# Side chains at a nanobody interface: the DUF433 target

The target is a DUF433 domain-containing protein from Chloroflexota, and the sequence shown may be one domain of it.

Target sequence: MIEKATRMSEVTVLSIDTIVSDPKIRSGRPIIAGTTLMVQDVAAHHIYRKYTPEELAAQLQLSLAQVFAALAYYYDHKDEIDAQIEENDRLIREAKEKGFGQRHPPVLR

Starting nanobody, numbered sequentially rather than by an antibody scheme: EVQLVESGGGLVQAGGSLRLSCVASGITFSLYYAAWYRQPPGNERDWVATIELDKPTYADSVKGRFTVSRDNAKNTLYLQMNSLEPEDTATYYCWDQGRLIWGQGTLVTVSS

This is the structural model for those sequences.
Amino acid sequence: MIEKATRMSEVTVLSIDTIVSDPKIRSGRPIIAGTTLMVQDVAAHHIYRKYTPEELAAQLQLSLAQVFAALAYYYDHKDEIDAQIEENDRLIREAKEKGFGQRHPPVLR
Amino acid sequence: EVQLVESGGGLVQAGGSLRLSCVASGITFSLYYAAWYRQPPGNERDWVATIELDKPTYADSVKGRFTVSRDNAKNTLYLQMNSLEPEDTATYYCWDQGRLIWGQGTLVTVSS
């Protein structure tokens, strides 16, 4: 829709370039530009750990614009990011069990 | 290749202090979701402390004596250990949840 230039000549698309993918960082998972902080982790902490956007900005040394961009990207790509969160939780459990047999609670979920 | 390298272990008298470091090498990375574990001789690895964002949590056995912290500029996680007891003798390991990796450990021996 947005990229139909002739029908959209009255509309100037303003972009936010805060969320990026770099294959050298976090296996290309969505991150906040200039950091290694993944959208999935910002979203998981807001949704499941109940951090407010203001708390996340303070704790991660981010602007509110960066936090809200990550949350906006999450809700626009919810199925993808939720799958990444679930995969990460599985990998965490496997890495801890495979190595050590420890009884440490999961950090997320 | 990303690695976690612990250092700062050694022999210390009971009541003494040590500071452990865990440096993430390779790609620049902040240790926002990381933990310290320890494995006493002949025992399983036990959780010691976690830092999640800037929120630390501690095992009951170390509360008030140990402090976990992080220096983002150096990509380093710290464990300040005070009032050490012989029961704190263990190999201490760093866990990086963001990369799903363990360090190789640093030995702490607390003598009477």

All structures and binding outcomes here are computed predictions, and none has been measured.

## Round 1: Leu31 to Pro

Against the target, the Leu31 to Pro variant is predicted to perform far worse than the baseline, here the starting design. The binder's Leu31, in CDR1, has no consistent contact with the target, yet the variant cannot be placed reliably. The contacts do not explain this. Proline restricts the backbone, which may matter in this particular design.

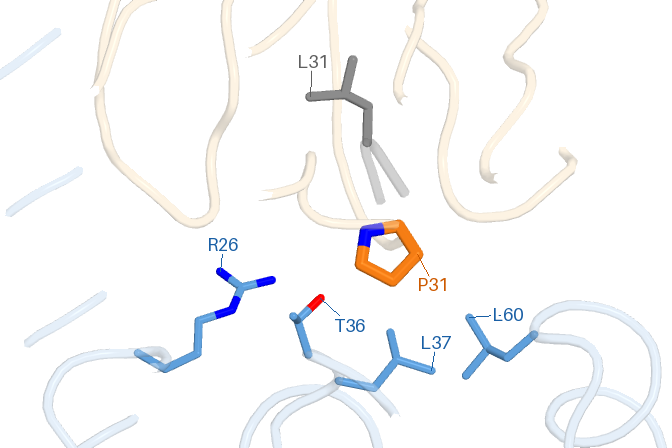
Leu31 to Pro, overlaid on the baseline pose near target Leu37 and Leu60, with the old side chain gray, the new one orange and target residues blue. Dashes in these pictures mark polar contacts in a single prediction; the text goes by what most predictions agree on, which may be fewer bonds.

## Round 2: Arg99 to Asn and Leu100 to Met

If Arg99 to Asn and Leu100 to Met are applied together, predicted binding goes down. In the binder's CDR3, Arg99 grazes target Arg26, while Leu100 rests against the helical target residues Leu91 and Ile92. The variant has no dependable binding geometry. Flexible methionine may fit that greasy patch less well, but neither swap can be blamed individually.

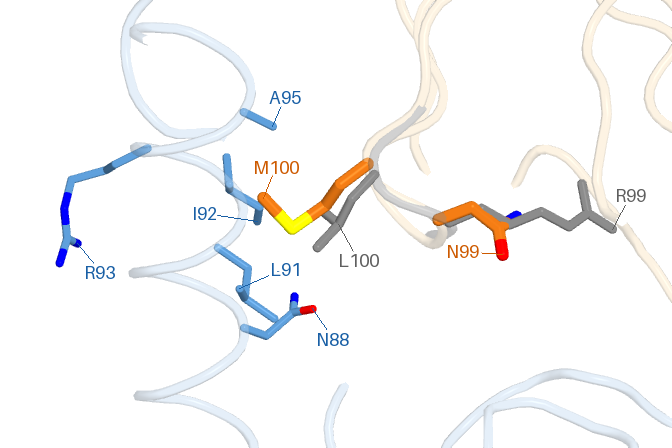
Arg99 to Asn and Leu100 to Met, overlaid on the baseline pose near target Leu91, Ile92 and Ala95.

## Round 3: Thr50 to Val

The sequence containing Thr50 to Val is predicted to bind far more loosely. The binder's Thr50, in CDR2, makes no lasting contact with the target, and the variant's placement is uncertain. Valine has nearly the same shape but lacks the hydroxyl, so a role within the nanobody is possible, though the contacts offer no explanation.

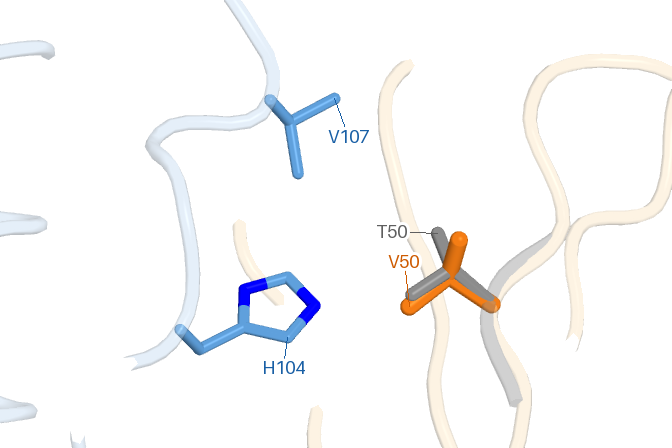
Thr50 to Val, overlaid on the baseline pose near target His104 and Val107.

## Round 4: Trp95 to Leu

For Trp95 to Leu, the prediction is a binder far looser than the baseline. The binder's Trp95, in CDR3, lies against Ala95 and Lys96 on a target helix. With leucine, no convincing complex emerges. A broad ring can cover both an alanine methyl and a lysine's hydrocarbon stem, and leucine probably offers too little surface.

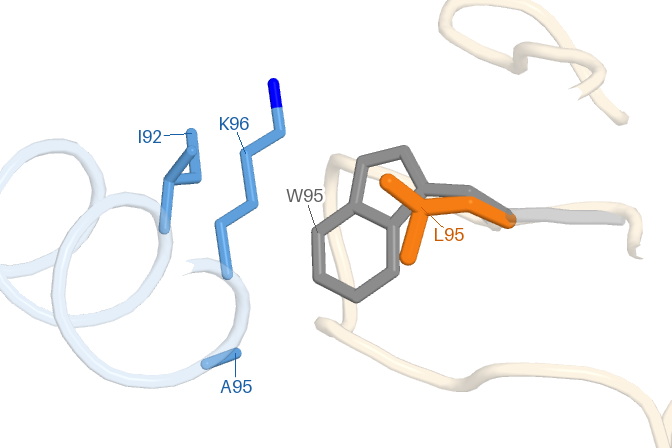
Trp95 to Leu, overlaid on the baseline pose near target Ile92, Ala95 and Lys96.

## Round 5: Leu53 to Asn

The Leu53 to Asn variant performs far worse than the baseline in the prediction. The binder's Leu53, in CDR2, nestles against target Tyr51, Gln59 and Leu60, whereas the variant finds no reliable position. Asparagine is close in size but polar, and probably loses the benefit of burying hydrocarbon against the tyrosine and leucine.

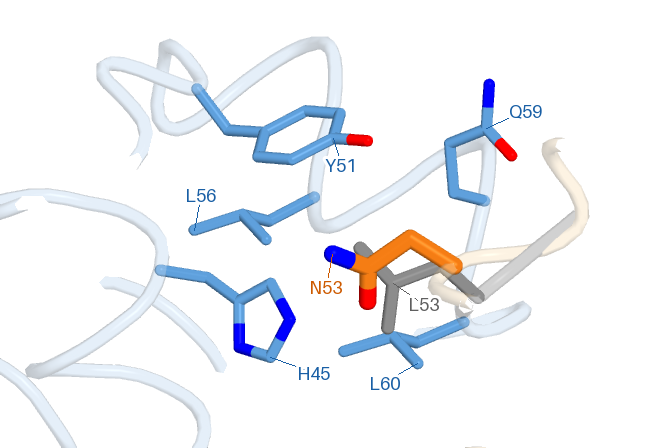
Leu53 to Asn, overlaid on the baseline pose near target Tyr51, Gln59 and Leu60.

## Round 6: Asp54 to Gln

If Asp54 is swapped to Gln, binding is expected to drop sharply. The binder's Asp54, in CDR2, touches target Gln59 and forms a backbone hydrogen bond with it. Glutamine leaves the complex poorly defined. It keeps the same backbone atoms, so the trouble may lie in accommodating its longer side chain.

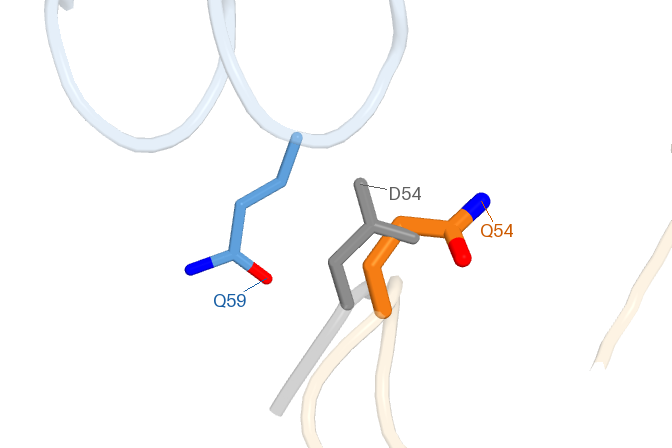
Asp54 to Gln beside target Gln59.

## Round 7: Asp54 to Gly

The sequence containing Asp54 to Gly is predicted to bind more tightly, and it becomes the baseline. Gly54 only brushes target Gln59, without the earlier hydrogen bond, and the nanobody repositions. Binder Leu31 now reaches target Leu60, and binder Tyr32 gains target Asp41 and His45, while binder Glu52 loses its hydrogen bond to His45.

Glycine's small size and backbone freedom plausibly let CDR1 settle closer. A swap can give up its own contacts and still help the interface.

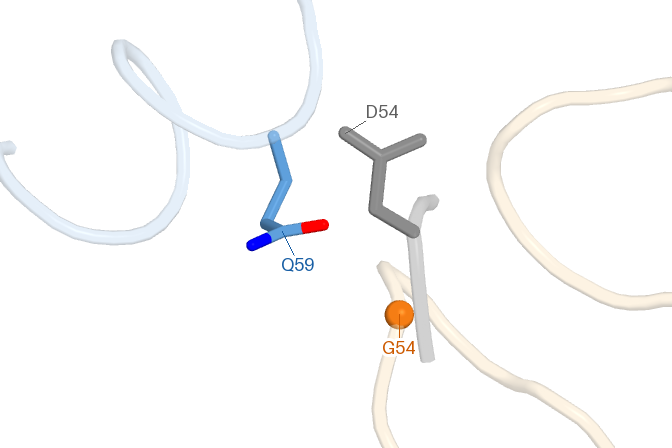
Asp54 to Gly beside target Gln59.

## Round 8: Gly54 to Thr and Leu100 to Val

With Gly54 to Thr and Leu100 to Val together, the modelled binder is likely far looser than the baseline. No trustworthy arrangement replaces the light contact of binder Gly54 with target Gln59, or that of binder Leu100 with target Leu91 and Ile92. Threonine may restrict CDR2, and valine may be too short for the helix patch. Either or both could be responsible.

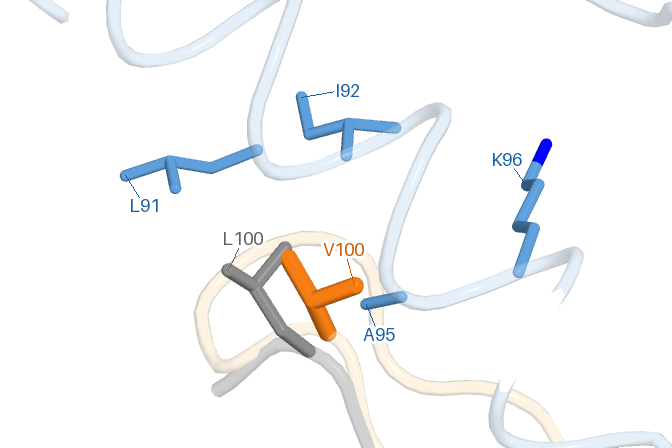
Leu100 to Val, overlaid on the baseline pose near target Leu91, Ile92 and Ala95.

## Round 9: Gln97 to Leu

Against the target, the Gln97 to Leu variant is predicted to fare far worse than the baseline. The binder's Gln97, in CDR3, leans on target Ile92. Leucine might seem a natural partner for isoleucine, but the variant cannot be positioned with any certainty. Glutamine's unbranched stem or polar tip may matter, though the contacts leave this open.

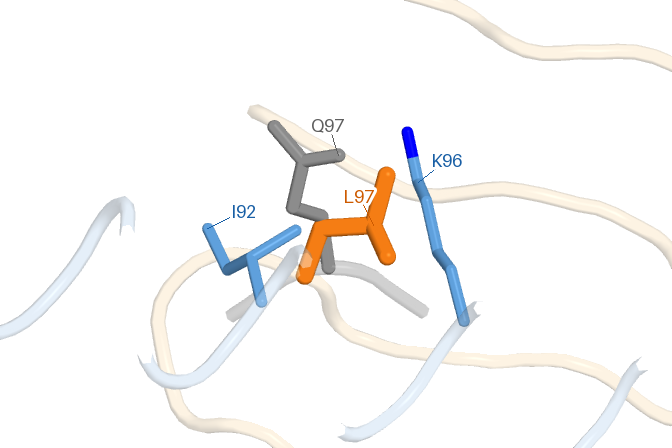
Gln97 to Leu near target Ile92 and Lys96.

## Round 10: Tyr32 to Leu and Arg99 to Asn

If Tyr32 to Leu and Arg99 to Asn are applied, predicted binding goes up, and both swaps enter the baseline. The nanobody adjusts its position. In CDR1, Leu32 keeps the tyrosine's contacts with target Asp41, His45 and Leu60 but lets go of Leu37. In CDR3, Arg99 sits near the likewise positive target Arg26, whereas neutral Asn99 touches it lightly.

Relief of charge repulsion is a plausible benefit. However, Asn99 also appears in the weaker pair of round 2, and neither swap is tested alone, so the credit belongs to the pair.

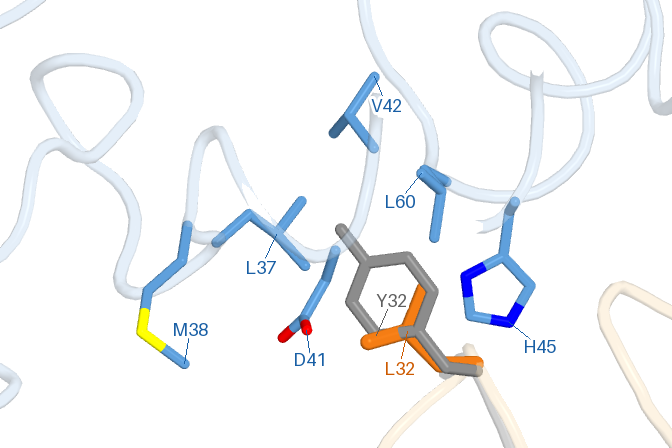
Tyr32 to Leu among target Leu37, Asp41, His45 and Leu60.

## Round 11: Leu31 to Arg

The sequence containing Leu31 to Arg is predicted to bind with about unchanged tightness, and the baseline stays. Like the leucine, binder Arg31 contacts target Leu60, and it also reaches target Gln61 and hydrogen bonds to it. Framework Trp47 of the binder picks up target Arg109. A new hydrogen bond may do little more than replace one with water, so extra contacts need not bring a gain.

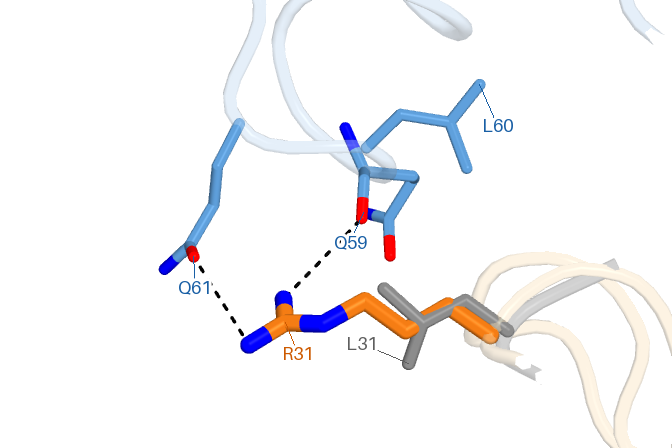
Leu31 to Arg near target Gln59, Leu60 and Gln61.

## Round 12: Trp95 to Lys

For Trp95 to Lys, the computed binder is far looser than the baseline. The tryptophan's contacts with target Ala95 and Lys96 disappear, binder Lys95 finds no regular partner, and the nanobody binds in another arrangement. A positive charge probably sits poorly near target Lys96. Since neutral leucine also fares badly, loss of the broad ring is the likelier common cause.

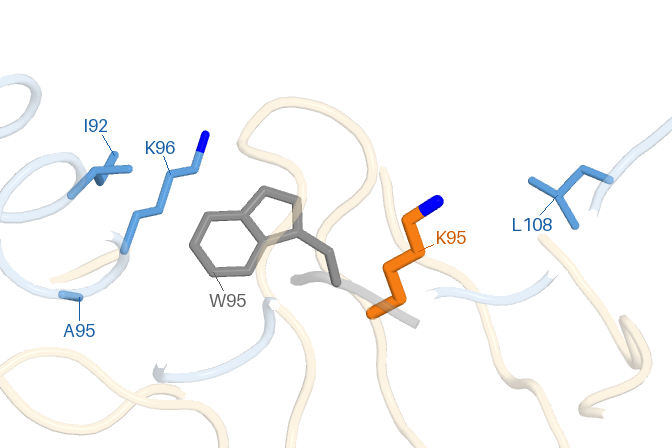
Trp95 to Lys near target Ile92, Ala95 and Lys96.

## Round 13: Lys55 to Ile

The Lys55 to Ile variant is predicted to perform far worse than the baseline. In the binder's CDR2, Lys55 skims Tyr51 on a target loop, and isoleucine presses against it more fully. However, binder Glu52 loses both its backbone and side-chain hydrogen bonds to that tyrosine. The branched residue seems to buy local packing at the expense of its neighbor's polar contacts.

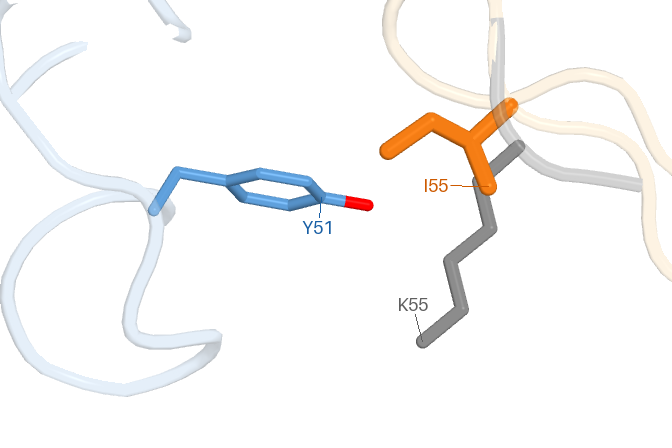
Lys55 to Ile beside target Tyr51.

## Round 14: Leu31 to Val

If Leu31 is swapped to Val, predicted binding stays roughly flat, and the leucine is kept. The shorter binder Val31 gives up target Leu60 and makes only glancing contact with target Gln59. This suggests that the contact between position 31 and Leu60 contributes little.

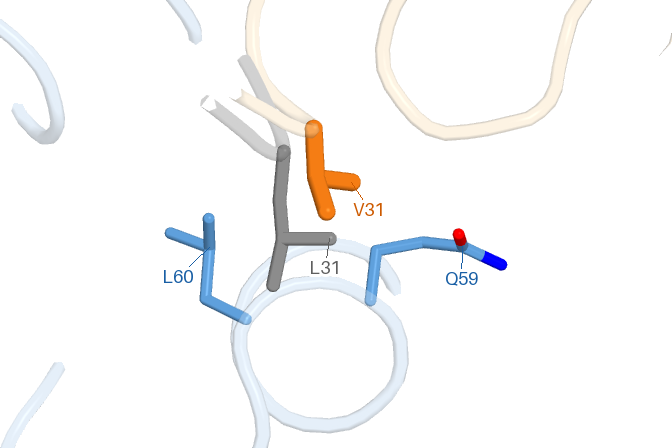
Leu31 to Val near target Gln59 and Leu60.

## Round 15: Leu32 to Phe

The sequence containing Leu32 to Phe is predicted to bind more tightly and becomes the baseline. Binder Phe32 retains target Asp41, His45 and Leu60 and adds Val42, all helical residues. The larger, flat ring probably fills this site more completely while staying nonpolar. This single swap supports phenylalanine over leucine, although it makes no direct comparison with the original tyrosine.

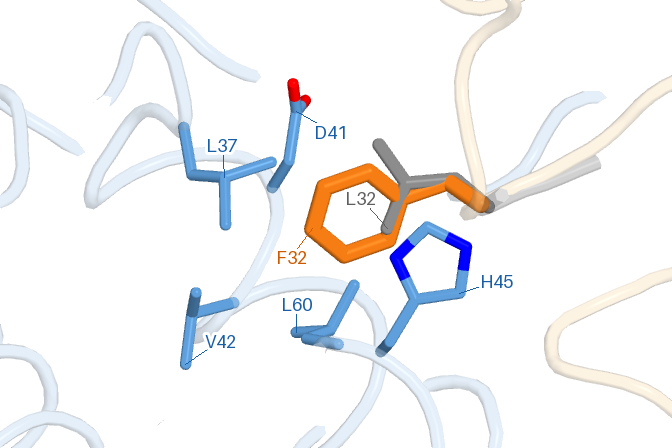
Leu32 to Phe among target Asp41, Val42, His45 and Leu60.

## Round 16: Leu31 to Pro

With Leu31 to Pro, the modelled binder is likely on par with the baseline, and the swap is not carried forward. Binder Pro31 keeps target Leu60 and adds Leu37. The same swap is very costly in round 1, but positions 32, 54 and 99 now differ. Tolerance for proline appears to depend on the surrounding design.

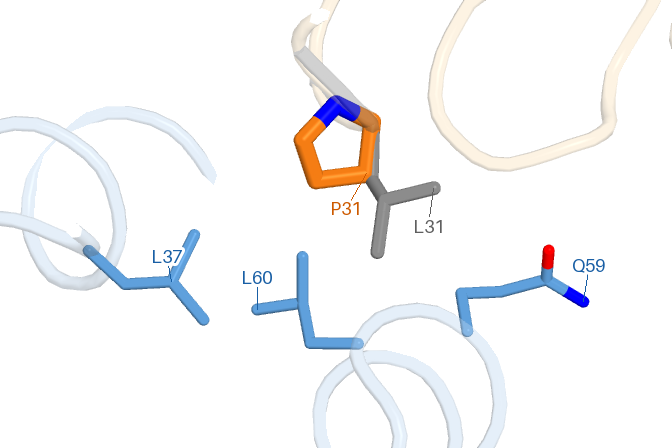
Leu31 to Pro near target Leu37, Gln59 and Leu60.

## Round 17: Leu53 to Phe

Against the target, the Leu53 to Phe variant is predicted to do far worse than the baseline. Binder Leu53 fits among target His45, Tyr51, Leu56, Gln59 and Leu60. Phenylalanine loses His45 and Leu56, and the nanobody moves. Binder Phe32 parts from target Val42, while binder Glu52 loses His45 and its backbone hydrogen bond to Tyr51.

In the binder's framework, Gln39 gains target Phe100 and Arg45 hydrogen bonds to the backbone of target Lys96, but these do not compensate. The ring is probably too bulky to seat as deeply as leucine.

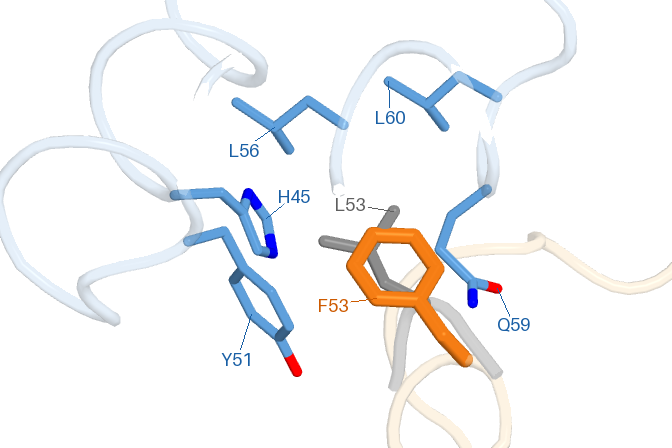
Leu53 to Phe among target His45, Tyr51, Leu56, Gln59 and Leu60.

## The final design

The best design is the baseline from round 15. It differs from the start by Tyr32 to Phe, Asp54 to Gly and Arg99 to Asn. It is predicted to bind far better than the starting nanobody, and its interface is modelled with confidence.

Final sequence: EVQLVESGGGLVQAGGSLRLSCVASGITFSLFYAAWYRQPPGNERDWVATIELGKPTYADSVKGRFTVSRDNAKNTLYLQMNSLEPEDTATYYCWDQGNLIWGQGTLVTVSS

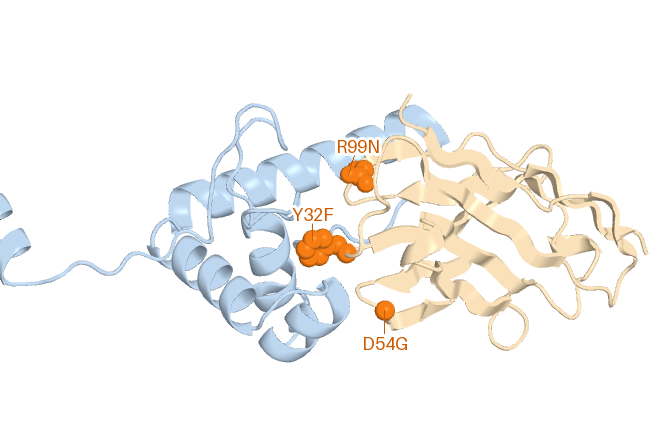
The whole final complex, with the target pale blue, the binder pale orange and side chains that differ from the start as orange spheres.

## What the target wants from a binder

Around target Val42, His45, Leu56 and Leu60, the predictions favor nonpolar side chains of well-matched size: phenylalanine at binder position 32 and leucine at 53, where polar asparagine and bulky phenylalanine both do badly. Nearby, binder Glu52 forms a salt bridge with target Arg49 and hydrogen bonds to Tyr51. Glycine is preferred at binder position 54, and lysine over isoleucine at 55.

Along target Leu91, Ile92, Ala95 and Lys96, the predictions favor a broad tryptophan at binder position 95 and glutamine at 97. Leucine is the safest choice at 100, though its replacements are tested only in pairs. The binder's framework contributes too, with Tyr37 hydrogen bonding to target Lys96, Arg45 lying against Gly99 and Phe100, and Trp102 contacting Ala95, Lys96 and Phe100. Binder Asn99 hydrogen bonds to target Arg26, where a neutral polar residue looks suitable, although its separate benefit is unproven.

Binder position 31 tolerates varied side chains in the later designs without predicted gain. The predictions argue against losing the ring at 95, lengthening the side chain at 54, disturbing Glu52's hydrogen bonds to target Tyr51, or putting greasier residues in place of binder Thr50, Lys55 and Gln97.